The starting design was a 93-residue minibinder that lay against the UPF0102 protein Acel_1550, from Actinomycetes, with one strand paired to a strand of the target and two helices resting on the neighbouring surfaces. Every verdict on binding came from a predicted interface, so structures and outcomes alike were computed rather than measured.

Target sequence: MAGTASAREALGRFGEELAAQHLQTLGMTILARNWRCRSGELDIVARDGYTLVVCEVKTRRGVGFGEPLESVTPRKAARLRQLAVAWLTEHAATRVDTTEGTHGYTAVRFDVVAILHRKEDGPTIEYVRGAF

Starting binder sequence: GRIVRRPDGSYAYPRSLRVRQRLPGGRIQEKELVTFVAVPEDSSEEEIRRKVERLAARIIRALGGDVEVELEPPPEEEINVLLMIYEYFLRNP

The binder's third strand joined the target through backbone hydrogen bonds from E30, E32 and V34 to target R129, Y127 and I125, and its F36 rested against target P123. In the binder's first helix, L55 and A62 met a target loop at F65 and G66. Its second helix, from E78 to F89, covered a largely nonpolar surface that included target L11, F14, L18, P123 and I125. Each trial made one change to the parent sequence, meaning the best-ranked binder up to that point, and was compared with it.

The first trial changed Y to L at position 88, and predicted binding was essentially unchanged. From the second helix, the tyrosine had touched target A7 and A10, whereas leucine touched A10 and F14, and binder V34 gained a contact with target I125. One set of nonpolar contacts seemed to have been traded for a comparable one. The starting design remained the parent sequence.

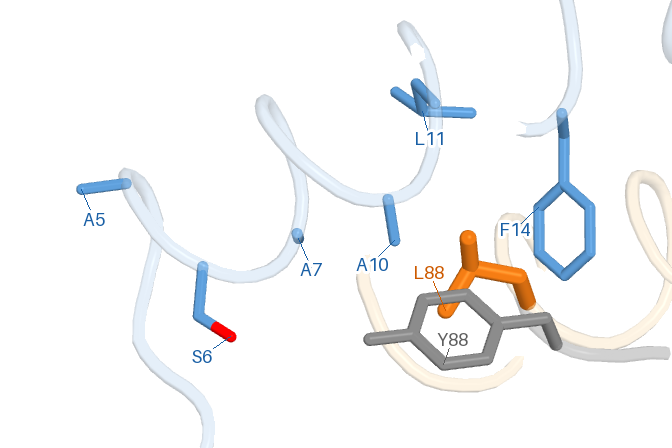
Y to L at position 88, with the old side chain in gray, the new one in orange and target residues, including A7, A10 and F14, in blue. Dashes in these pictures mark polar contacts in a single prediction; the text counts only contacts that most of the models share.

Changing L to Y at position 55 improved predicted binding. Leucine, in the first helix, had lain against target F65, and tyrosine kept that contact while also reaching target D121. Binder R58 gained a salt bridge with D121 and binder F89 met target R61, although the backbone bond from binder E30 to target R129 and the salt bridge from binder K31 to target E126 were lost. A larger, aromatic side chain may have made a better partner for the F65 ring. This variant became the parent sequence.

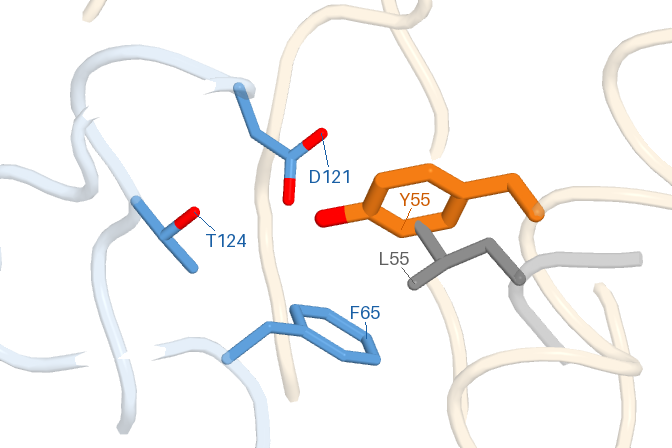
L to Y at position 55, beside target F65, D121 and T124.

With N changed to R at position 92, the design ranked far worse. The asparagine, in the binder's terminal loop, had made a backbone hydrogen bond to target R61. Arginine held no lasting contact with the target, and the bond from binder P93 to R61 also disappeared, as did the contact of binder I59 with target F65. Repulsion between the two arginines may have displaced the tail. The change was discarded.

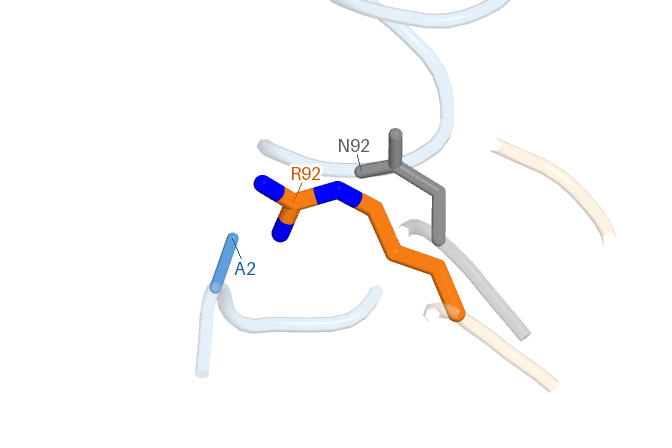
N to R at position 92, with target A2.

A change from E to R at position 78 left the ranking about level. Glutamate, near the start of the second helix, had touched target H22, while the longer arginine extended across H22, T25 and L26. Binder T35 and L82 also gained contacts, but the salt bridge between binder R58 and target D121 was lost. Tolerance of the reversal suggested that charge mattered little here, and the parent sequence kept E78.

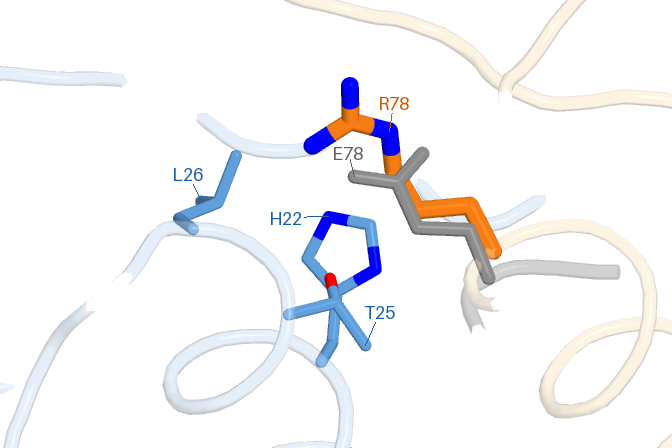
E to R at position 78, alongside target H22, T25 and L26.

The next trial changed Y to R at position 88 and greatly reduced predicted binding. In this parent sequence the tyrosine lay against target A10, L11 and F14, of which arginine retained only F14. Binder Y55 and R58 both lost target D121, and binder I85 lost target I115. A charged group was probably a poor match for a nonpolar patch that had accommodated leucine, and the tyrosine stayed.

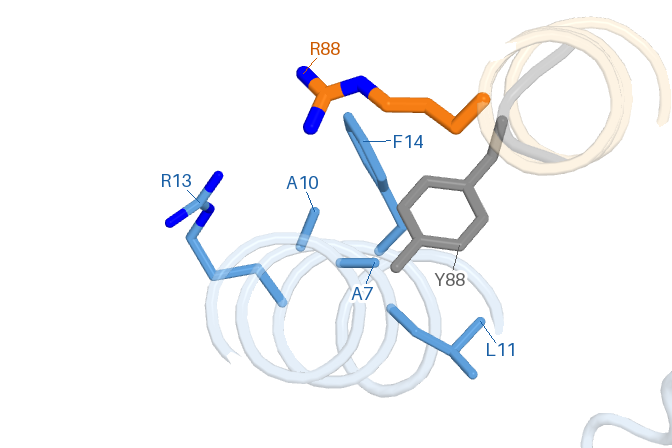
Y to R at position 88, with target A10, L11, R13 and F14.

When I was changed to N at position 59, the variant ranked far worse. Isoleucine had projected from the first helix onto target F65, but asparagine only grazed target G66, E67 and P68. Nearby, binder R58 lost both F65 and its salt bridge to target D121, and binder Y55 lost D121 as well. The polar amide was presumably unable to replace a hydrocarbon surface against the aromatic ring. The parent sequence was retained.

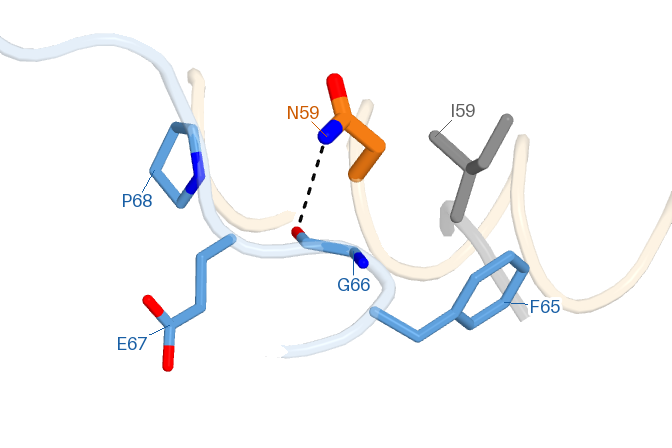
I to N at position 59, beside the target loop from F65 to P68.

Changing I to E at position 59 sharply reduced predicted binding. The variant could not be placed reliably on the target, so no new contacts could be compared with the isoleucine's contact with target F65. Together with the asparagine result, this suggested that the site needed a nonpolar side chain, since burying a polar or charged group without a partner is costly. I59 was again kept.

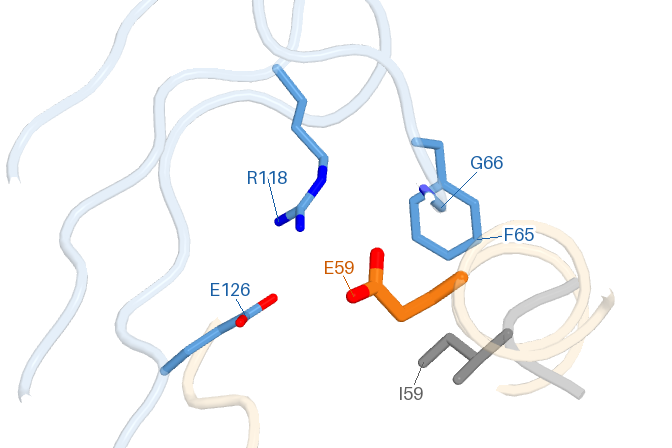
I to E at position 59, laid onto the pose of the parent sequence, with target F65, G66, R118 and E126.

After a change from I to V at position 85, predicted binding was much the same. Isoleucine, in the middle of the second helix, had contacted target I115 and P123. Valine kept both and also touched target F14 and L18. Although one carbon smaller, it is likewise branched and hydrophobic, which appeared to be sufficient. The change was not carried forward.

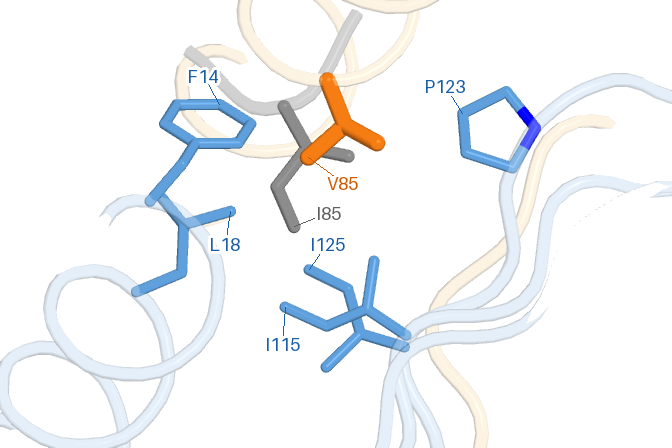
I to V at position 85, among target F14, L18, I115, P123 and I125.

The variant with F changed to M at position 89 ranked worse. Phenylalanine had spanned target L11, R61 and H117 from the end of the second helix, whereas methionine touched H117 and P123. The contacts of binder Y55 and R58 with target D121, and of binder I85 with target I115, were also lost. A flexible chain may have filled this space less well than a broad, rigid ring, despite being hydrophobic too. The parent sequence kept F89.

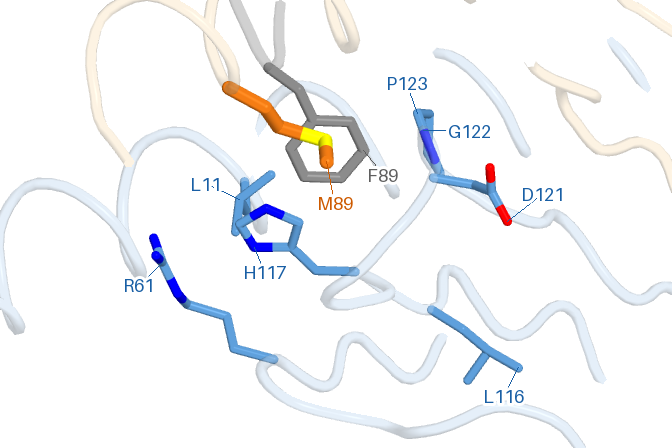
F to M at position 89, with target L11, R61, H117 and P123.

A change from Y to E at position 86 greatly improved predicted binding. Both side chains rested against target P123 from the second helix, so the local contact did not explain the gain. Elsewhere, binder T35 formed a hydrogen bond to the backbone of P123, binder E78 formed one to target T25, and binder V81 met target I125, while binder Y55 lost target D121. Removing the bulky ring may have let the helix and strand settle more favourably. The variant, carrying both Y55 and E86, became the parent sequence.

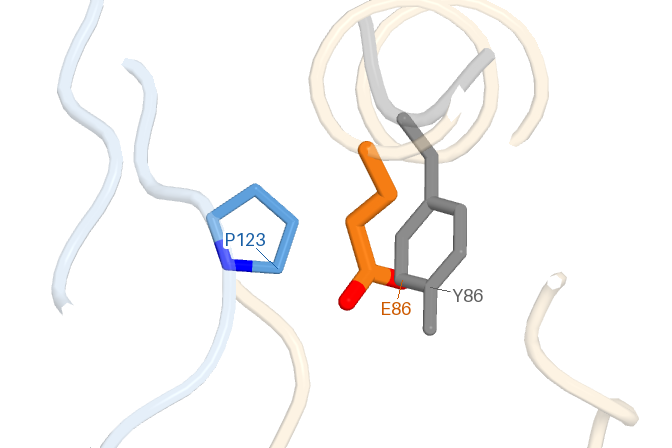
Y to E at position 86, next to target P123.

With F changed to E at position 36, the design ranked far worse. Phenylalanine, on the third strand, had covered target P123, and the glutamate variant gave no dependable bound arrangement from which to read contacts. Aromatic rings often stack well against proline, and a carboxylate was probably a poor substitute in that role. The change was rejected.

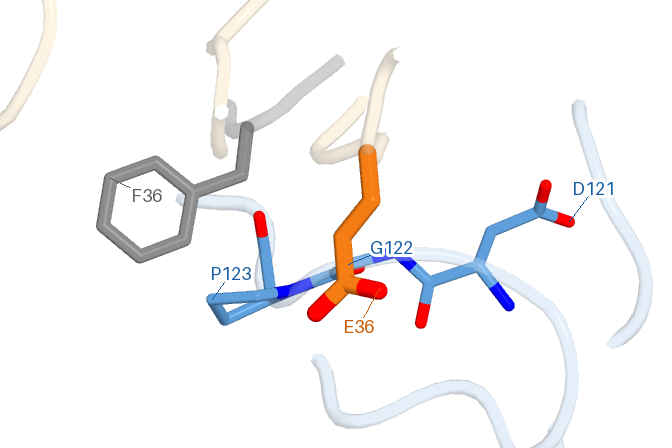
F to E at position 36, laid onto the pose of the parent sequence, with target D121, G122 and P123.

Changing Y to F at position 88 reduced predicted binding by a wide margin. Phenylalanine touched target L11 and F14 just as tyrosine had, and the only contact lost was between binder M84 and target L18. These contacts did not account for so large an effect. Nor was a simple need for the hydroxyl group established, because leucine had been tolerated here, albeit in the starting design. Y88 was retained.

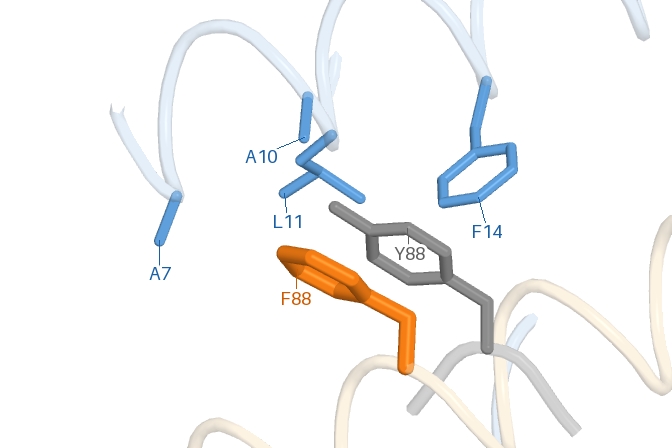
Y to F at position 88, beside target A7, A10, L11 and F14.

A trial of P to D at position 93 ranked about the same as the parent sequence. At the binder's last position, aspartate preserved the backbone hydrogen bond to target R61 and added a salt bridge with it. An ion pair at a chain end may have gained little once competition from water and lost mobility were paid for. The proline stayed.

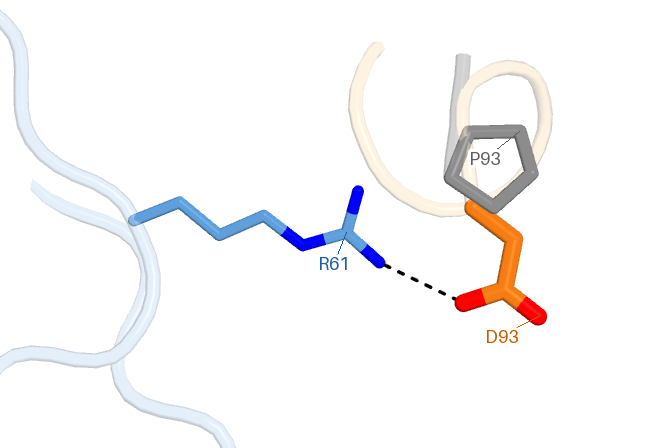
P to D at position 93, with target R61.

When L was changed to A at position 82, predicted binding was greatly reduced. Leucine had reached from the second helix across target P123, T124 and I125, while alanine made only glancing contact with P123. Binder T35 and F36 both lost their hold on P123, and binder M84 shifted from target L18 to F14. The small methyl group probably left a gap where the helix met the paired strands, loosening its neighbours. The parent sequence kept L82.

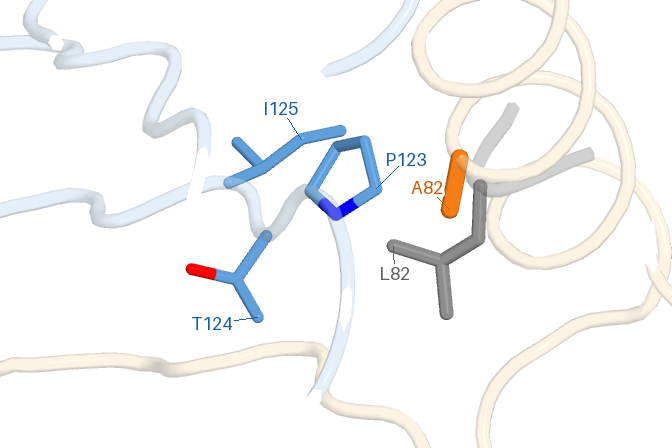
L to A at position 82, opposite target P123, T124 and I125.

Changing Y to F at position 55 made no appreciable difference to predicted binding. Tyrosine touched only target F65 in this parent sequence, and phenylalanine touched F65 and D121. This supported the inference that the earlier advantage over leucine came from the ring, with little owed to the hydroxyl group. Y55 remained in place.

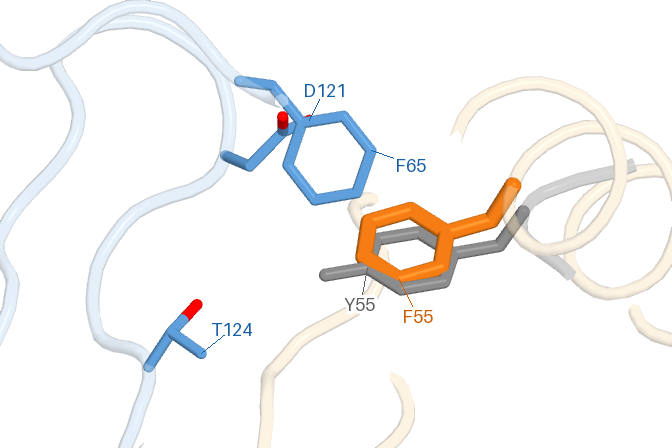
Y to F at position 55, near target F65, D121 and T124.

The change from R to K at position 6 left predicted binding effectively unchanged. Arginine, on the first strand, had only brushed target D121, G122 and P123, and lysine made no persistent contact, although binder E86 gained a hydrogen bond to target H117. The position appeared peripheral enough for either basic residue to serve, and R6 was kept.

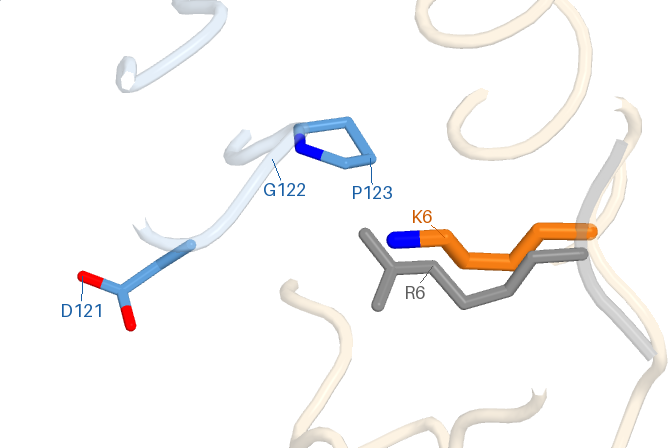
R to K at position 6, with target D121, G122 and P123.

With N changed to T at position 92, the variant ranked roughly level with the parent sequence and was not adopted. Threonine made the same backbone hydrogen bond to target R61 as asparagine. Set beside the arginine result, this suggested that a small, neutral side chain allowed the backbone to stay in position.

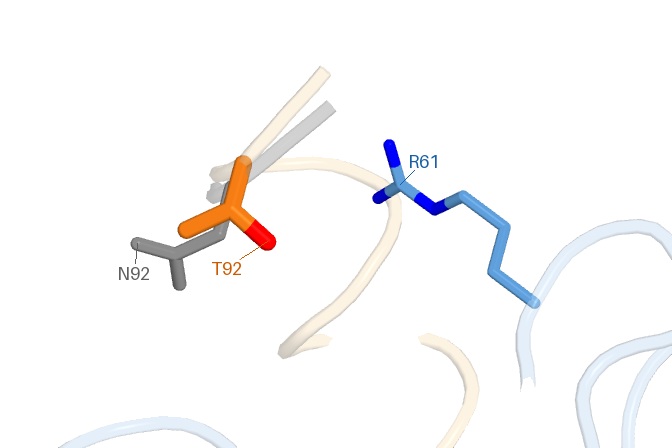
N to T at position 92, next to target R61.

The best design overall thus carried two changes, L to Y at position 55 and Y to E at position 86. It ranked far better than the starting design, and its interface was predicted with confidence.

Final binder sequence: GRIVRRPDGSYAYPRSLRVRQRLPGGRIQEKELVTFVAVPEDSSEEEIRRKVERYAARIIRALGGDVEVELEPPPEEEINVLLMIEEYFLRNP

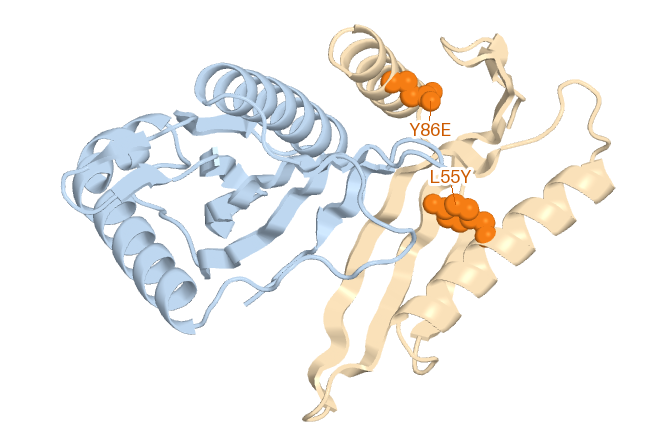
The whole final complex, with the target in pale blue, the binder in pale orange and the changed side chains, Y55 and E86, as orange spheres.

Against this target, the predictions favoured a binder that paired its backbone with target I125, Y127 and R129 and supported that pairing with well-fitted nonpolar side chains. At target F65, they preferred an aromatic ring at binder position 55 and a hydrophobic residue such as isoleucine at 59. Around target P123, they favoured phenylalanine at 36, the bulk of leucine at 82, isoleucine or valine at 85, and glutamate over tyrosine at 86. Towards target L11 and F14, tyrosine was the safest choice at 88, and phenylalanine ranked above methionine at 89.

The predictions argued against polar or charged residues at 59, glutamate at 36, alanine at 82, arginine or phenylalanine at 88, and arginine at 92, where small neutral residues preserved the bond to target R61. Binder positions 6, 78 and 93 tolerated the changes tried, but added contacts at these margins, even a salt bridge, did not improve predicted binding.